Q: The target is the ribonuclease P protein component from Vulgatibacter.

Target sequence: MPEPTSGATGASFPKDQRLLSRGDFLRAKARGRKVHTEHLLALALPPPASARGRRVGLTVSGKVGNSVERNRVKRWLRQIFRTERDALPDRVDLVLIAKQGAPDADEARLRAEFLEVARKLRQPPSSAAGKKEGR

Starting binder: DDEEEEVRIVEAFIAFLQAMPPIFEAALDLPDEEADAVVRALRRILRRIANAAGDRDLRRFLKNQTRDYIRDFRRELRREKRAAQ

Predicted structure:
């Protein structure tokens, strides 16, 4: 049972994460996983020991559209993540990259693609060759 | 393309993370001052990769990941070196 500490600011961590997550971090053999859909590319990072739950980094390149279009795509993806996060593996750090054409898709289409990403990430990774994804 | 560049940056970040376990093992055999220097160098490299990202949100995300990885690495290294004494 962890005792309270007098740590003031910064990097307090739950005590149970220290014991379980440290071993996972140092012994992780997780490889980056890459999943393509029509408008999205997802790269899964091995989560650090201190990570809890699901975290997403969103990026939309300048070639996707002007600033209004890019912000709209980011807004859609943030909302999709918020509402569909339970479809992802319990612990994952994910980078989502919007491909060209994403502003022309609607939110419902991108939501379906996010769910396809999540389904593929729940499958075991291929150990023999690079992943085949929906390219 | 910009998306290809961001993919390469994230892939480089992942590849470097996958190299950290053997670096951890090597650092266990170093004096404490040199082991601390290794930790600082790892942080610097991960931050350099993160800073290559043109997208502000991706850069921030990778920097947050760096902070968490390095904190866990340093804490575990100190714990194992102390246990070995």
């Amino acid at each position: 049972m962890p005792e309270p500490t007098s740590g003031a600011t910064g990097a307090s961590f739950p005590k149970d994460q220290r014991l379980l997550s440290r071993g996972d971090f140092l012994r992780a053999k997780a490889r980056g996983r890459k999943v393509h859909t029509e408008h999205l590319l997802a790269l899964a990072l091995p989560p650090p020991a201190s990570a809890r739950g699901r975290r997403v980094g969103l990026t939309v390149s300048g070639k996707v559209g002007n600033s209004v279009e890019r912000n709209r795509v980011k807004r859609w993806l943030r909302q999709i993540f918020r509402t569909e996060r339970d479809a992802l593996p319990d612990r994952v750090d994910l980078v989502l990259i919007a491909k060209q054409g994403a502003p022309d898709a609607d939110e419902a289409r991108l939501r379906a693609e996010f769910l396809e990403v999540a389904r593929k990430l729940r499958q075991p990774p291929s150990s023999a060759a690079g992943k085949k994804e929906g390219r | 393309d910009d998306e290809e560049e961001e993919v390469r940056i994230v892939e480089a970040f992942i590849a470097f993370l996958q190299a950290m376990p053997p670096i951890f093992e090597a650092a266990l055999d170093l004096p404490d001052e040199e082991a601390d220097a290794v930790v600082r160098a790892l942080r610097r490299i991960l931050r350099r990769i993160a800073n290559a990202a043109g997208d502000r949100d991706l850069r921030r995300f990778l920097k947050n990941q760096t902070r968490d990885y390095i904190r866990d690495f340093r804490r575990e290294l100190r714990r194992e070196k102390r246990a070995a004494q």

A: All structures and outcomes here are computed predictions, not measurements.

Q: The first variant is E3→D/F61→V. Binder E3 rests against target K99, and F61, in the binder's third helix, lies across the target's strand residues R55, V56, G57 and V95. What happens?

A: Predicted binding is weaker, so the starting design remains the current lead. D3 has no lasting contact, V61 keeps only G57, and the binder repositions. Valine probably covers too little of the sheet, though either shortened side chain could be responsible.

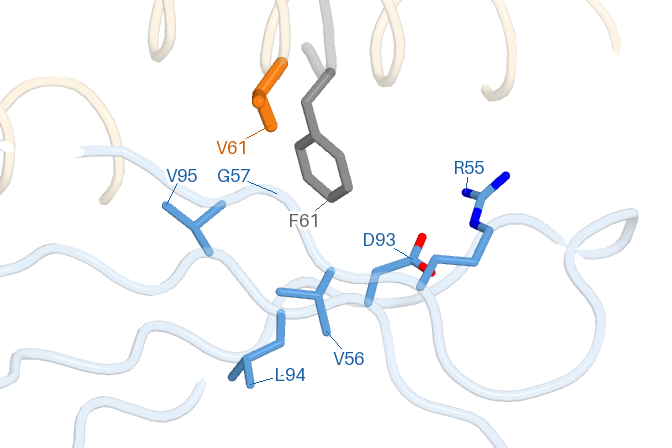
F61→V beside target R55, V56, G57 and D93 to V95, with the old side chain gray, the new one orange and target residues blue. The close-ups each come from a single predicted structure, whose polar contacts are dashed; the discussion ignores those that don't recur across predictions.

Q: What about D57→I/D68→V? These third-helix aspartates form salt bridges with target K74 and R55 respectively, and D68 also touches target P48.

A: Predicted binding is much weaker, and the binder cannot be placed reliably. Hydrophobic side chains cannot pair with those positive charges, which is a plausible cause, but the two losses cannot be separated.

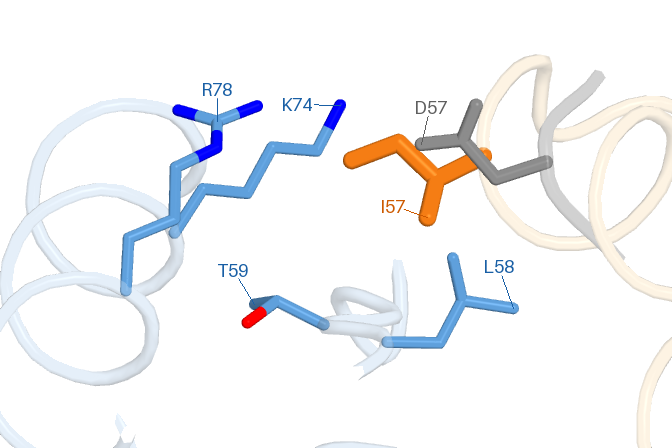
D57→I with target L58, T59, K74 and R78.

Q: In F24→L/R75→E, the binder's first-helix F24 leans on target L26, while R75 has no regular partner. How does that fare?

A: Predicted binding is essentially unchanged, and the current lead stays. Neither new residue holds a contact, suggesting that the touch on L26 contributes little.

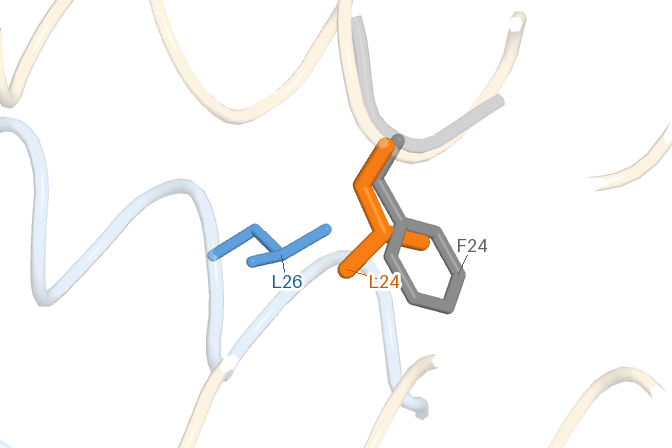
F24→L near target L26.

Q: And D72→E? In the third helix, D72 hydrogen-bonds to the backbone of target loop residues A49 and S50.

A: Predicted binding is stronger, making this the current lead. E72 trades those bonds for packing against target F25 and A49. Elsewhere, binder Q18 bonds to the backbone of target G32, and binder L58 and F61 reach target T59 and L94. The gain may come from this wider resettling.

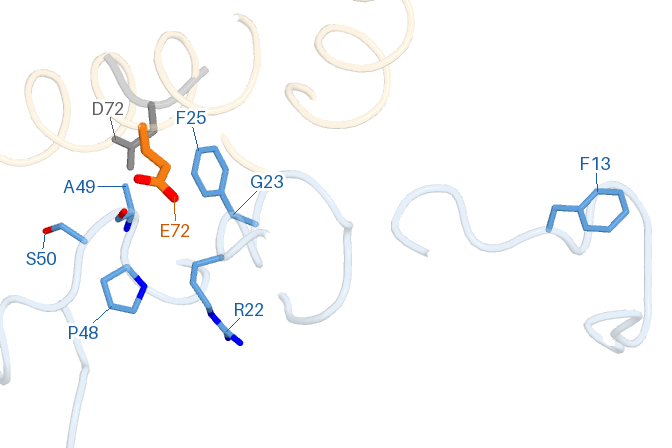
D72→E near target F25, P48, A49 and S50.

Q: Next is D1→S, at the binder's N-terminus. In the current lead, D1 has no persistent contact.

A: Binding is predicted to be much weaker. S1 finds no partner either, so local contacts do not explain the drop. Farther away, binder Q18 loses its bond to target G32, and binder M20 and E76 leave target F25 and L26.

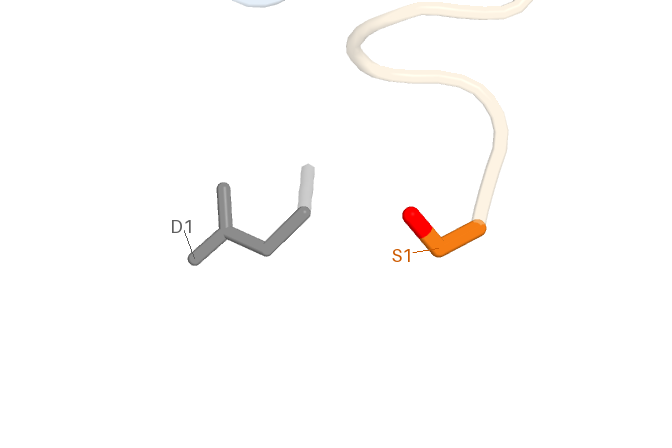
D1→S, with the old binder overlaid on the new pose and no target residue near enough to draw.

Q: What does E80→V do? E80, late in the third helix, forms a salt bridge with target R27.

A: It gives weaker predicted binding. V80 only grazes target F13, and binder F61 and Q65 lose target L94 and L45. The missing bridge may matter in this pose, though the changes on the sheet could matter as much.

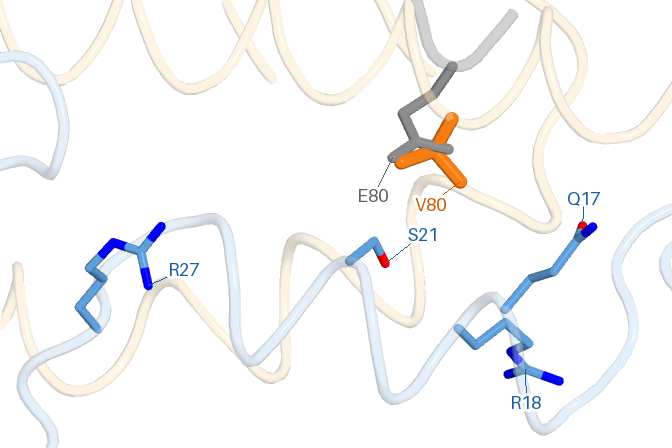
E80→V with target Q17, R18, S21 and R27.

Q: Consider F24→Y/D68→Q. Binder F24 touches target L26, and D68 pairs with target R55.

A: The prediction is much weaker binding. Y24 moves to target F25, and Q68 keeps a hydrogen bond to R55 without the charge attraction. Since position 24 tolerated leucine earlier, the lost charge is the likelier cause, but tyrosine could bring its own cost.

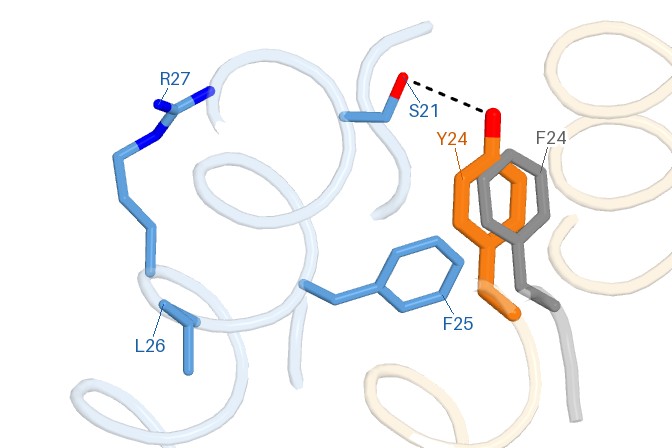
F24→Y with target S21, F25, L26 and R27.

Q: How about V10→L/F73→L? First-helix V10 sits on the target's strand residues L43 and V95, and third-helix F73 meets target L26.

A: Predicted binding becomes much weaker. Both leucines keep the old partners, but the binder shifts, its I14 leaving target P46 and its Q18 leaving target R31 and G32. Extra bulk at 10 may displace the first helix, although F73→L could also contribute.

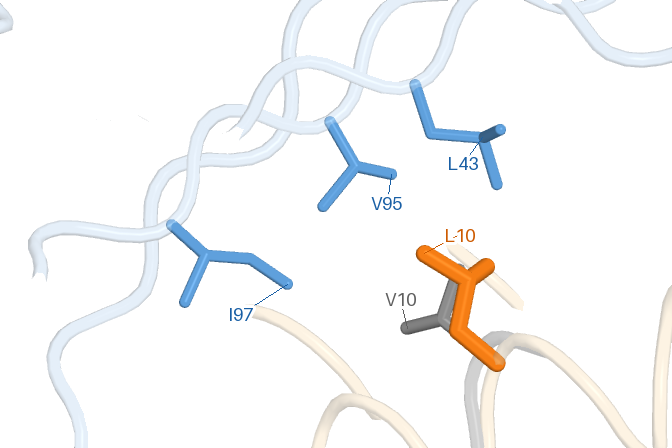
V10→L with target L43, V95 and I97.

Q: Then D55→T/E72→Y. Binder loop residue D55 hydrogen-bonds to target T59 and pairs with target K74, while E72 lies against target F25 and A49.

A: This one has weaker predicted binding. Y72 keeps those partners and adds a bond to the F25 backbone, but T55 merely brushes T59, and binder D57 also loses K74. Leaving that lysine without its acidic partners plausibly outweighs anything tyrosine adds.

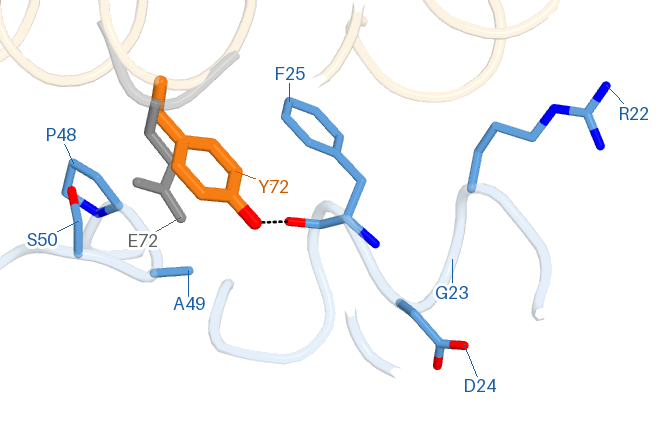
E72→Y near target F25, P48, A49 and S50.

Q: And D55→Y alone, replacing the same link to target T59 and K74?

A: Predicted binding is much weaker. Y55 spreads over target T59, V60 and S61 but makes neither the hydrogen bond nor the salt bridge. Together with the threonine variant, this suggests the site needs a compact negative group more than extra surface.

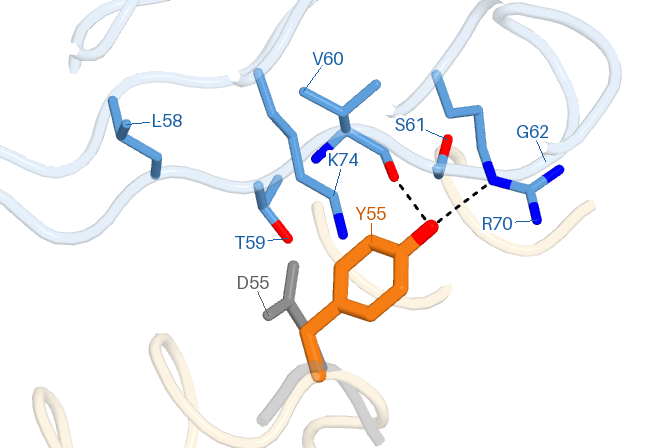
Y55 in place of D55, with target T59, V60, S61 and K74.

Q: What of Q65→V/Y69→H, both in the third helix? Q65 touches target L45 and D93. Y69 contacts target F25, L45, P48 and A49 and bonds to the P46 backbone.

A: With stronger predicted binding, this becomes the current lead. V65 retains L45 and D93, while H69 keeps the P46 bond and nestles against P47 and P48. Binder E72 now also bonds to the backbone of target S50. Valine may suit the hydrophobic L45, and the smaller ring may fit the proline-rich loop, but this variant cannot divide the credit.

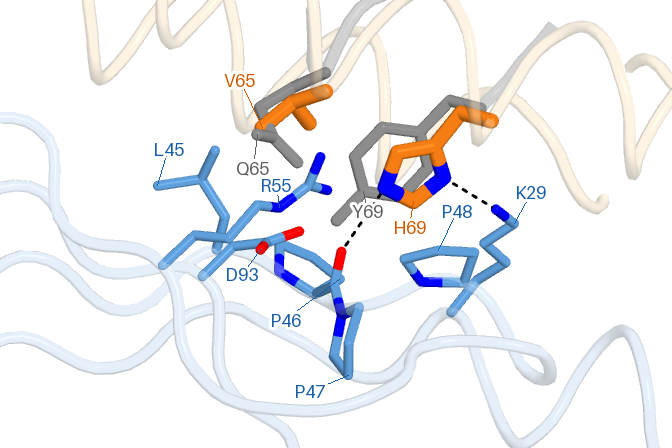
Y69→H and Q65→V with target L45, P46, P47, P48 and D93.

Q: Next comes Q18→D/D57→F. First-helix Q18 touches target R31, and D57 now bridges to target K74 and R78.

A: The result is weaker predicted binding. D18 gains a salt bridge with R31 and a bond to the backbone of target G32, but F57 has no lasting partner. The new bridge apparently cannot repay the loss at 57, consistent with the earlier variant containing isoleucine there.

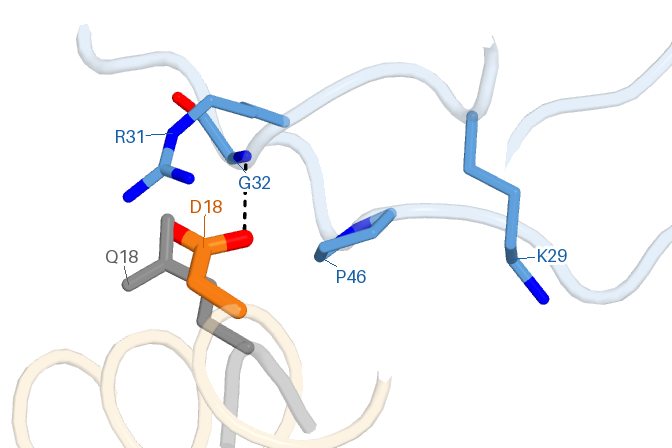
Q18→D with target K29, R31, G32 and P46.

Q: What if H69→Y restores the tyrosine? H69 bonds to the backbone of target P46 and rests on P47 and P48.

A: Predicted binding is weaker, so histidine stays. Y69 makes the same contacts, which leaves the difference unexplained, though binder Q18 slips off target R31. This single edit does show that the predictions prefer histidine to tyrosine when V65 is present.

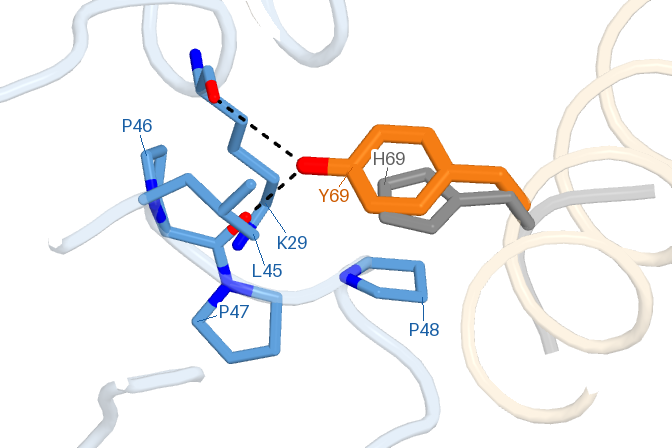
H69→Y with target K29 and L45 to P48.

Q: How does L28→D/V65→D fare? Binder L28, in the first helix, just skims target R22, and V65 lies against target L45 and D93.

A: Much weaker binding is predicted. D28 has no regular contact. D65 bridges to target R55, but it leaves L45 and sits close to the like charge of D93. Repulsion and lost hydrophobic packing are likely causes, though position 28 may share responsibility.

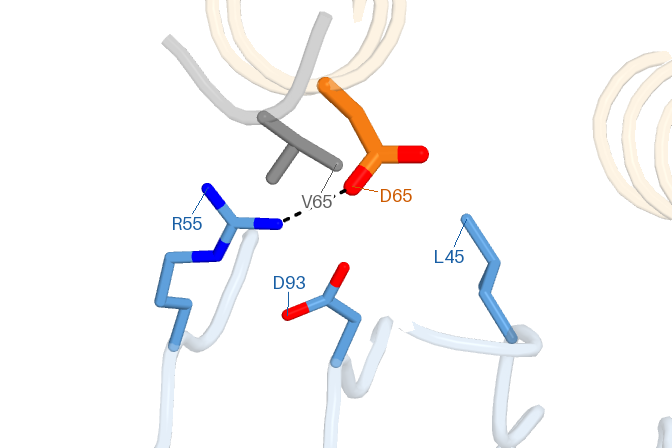
V65→D with target L45, R55 and D93.

Q: Now D1→S/E72→D. In the current lead, D1 forms a salt bridge with target K63, and E72 touches target P48 and A49 while hydrogen-bonding to A49 and S50.

A: Predicted binding is stronger, and both edits enter the current lead. S1 rests against K63, D72 keeps the bonds to A49 and S50, and binder D68 regains target P48. Earlier, D1→S alone was strongly unfavorable and glutamate beat aspartate at 72, so context evidently matters. The shorter acid may fit better alongside V65 and H69, but neither edit is isolated here.

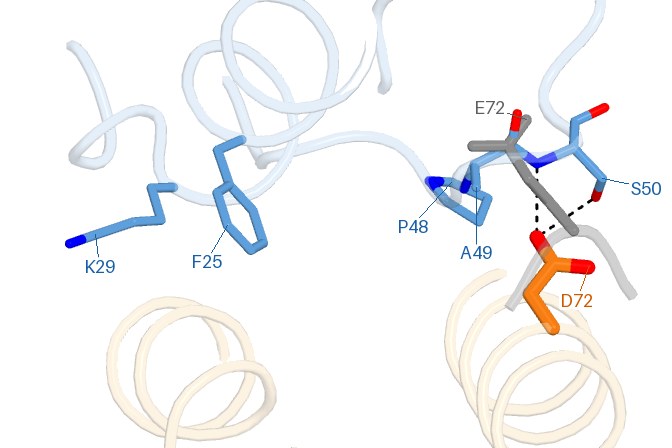
E72→D with target F25, K29, P48, A49 and S50.

Q: What about D2→Q/H69→W? First-helix D2 hydrogen-bonds to target S61 and the G62 backbone, and H69 sits on the target's P46 to P48 loop.

A: Predicted binding comes out weaker. Q2 keeps the G62 bond but loses the one to S61. W69 preserves histidine's contacts and adds packing against P46. Either the lost bond or the larger ring could be the cost, and the latter would agree with the tyrosine result.

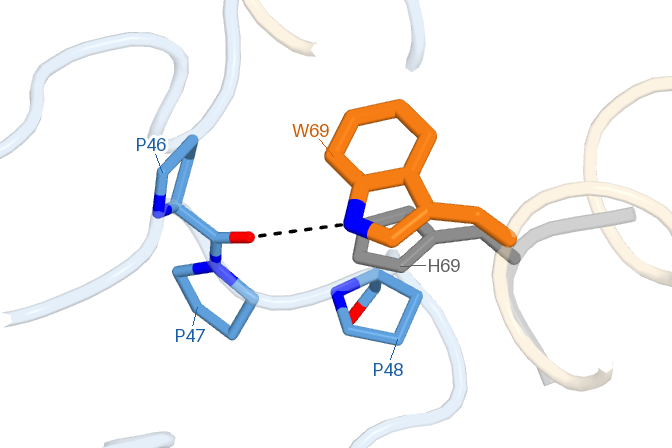
H69→W with target P46, P47 and P48.

Q: And F61→Q? Binder F61 now spans target R55 to G57 and D93 to V95.

A: That makes predicted binding much weaker. Q61 touches only target L58, the binder moves, and its S1 and F13 lose target K63 and L45. As the valine variant hinted, a broad hydrophobic ring seems to anchor the third helix on the sheet.

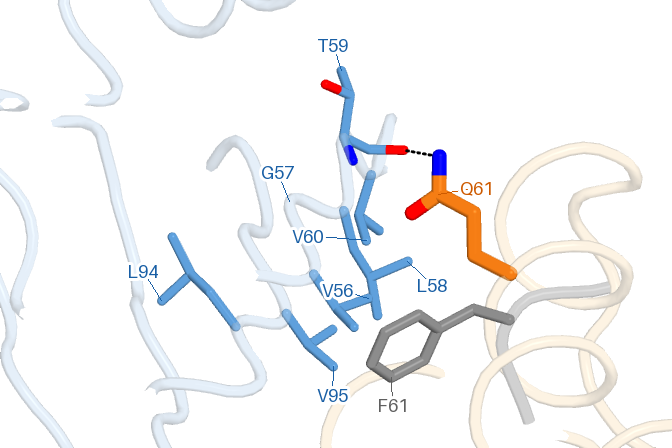
F61→Q with target V56 to V60, L94 and V95.

Q: What happens with L62→I/E80→K? In the third helix, L62 only brushes target L45, and E80 no longer has a regular partner.

A: Predicted binding stays about level, and the current lead is kept. Neither new residue holds a contact, and binder S1 leaves target K63. Reversing the charge at 80 seems harmless here, probably because the R27 bridge is already absent.

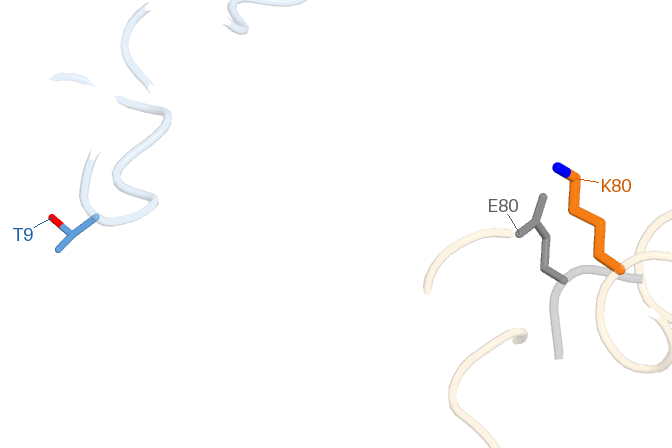
E80→K near target T9.

Q: Which design is best overall?

A: The one carrying D1→S/Q65→V/Y69→H, with position 72 back at aspartate. Its predicted binding is much stronger than the starting design's, and its interface is modelled with confidence.

Final binder: SDEEEEVRIVEAFIAFLQAMPPIFEAALDLPDEEADAVVRALRRILRRIANAAGDRDLRRFLKNVTRDHIRDFRRELRREKRAAQ

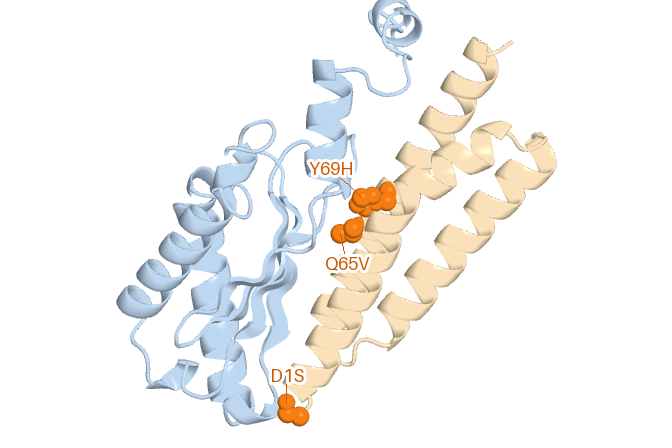
The whole final complex, with the target pale blue, the binder pale orange and side chains that differ from the start as orange spheres.

Q: What does this target want from a binder?

A: The predictions favor hydrophobic cover for its sheet, with acids placed against the surrounding positive charges. The clearest single-edit evidence supports phenylalanine at binder position 61, over target R55 to G57 and D93 to V95, and aspartate at 55, beside target T59 and K74. Paired edits also support acids at 57, facing target K74 and R78, and at 68, facing target R55.

Binder V10, F13, I14, L58 and V65 supply hydrophobic contact with target L43, L45 and V95, though F13, I14 and L58 are untested. Along the target's P46 to S50 loop, the predictions favor histidine at 69 and an acid at 72, whose best length depends on context, as does the value of serine at 1. Binder D2 adds hydrogen bonds to target S61 and G62.

The predictions argue against a small or polar residue at 61 and against removing the charges at 55, 57 or 68. They also disfavor larger rings at 69 and, less certainly, extra bulk at 10 or an acid at 65 beside target D93.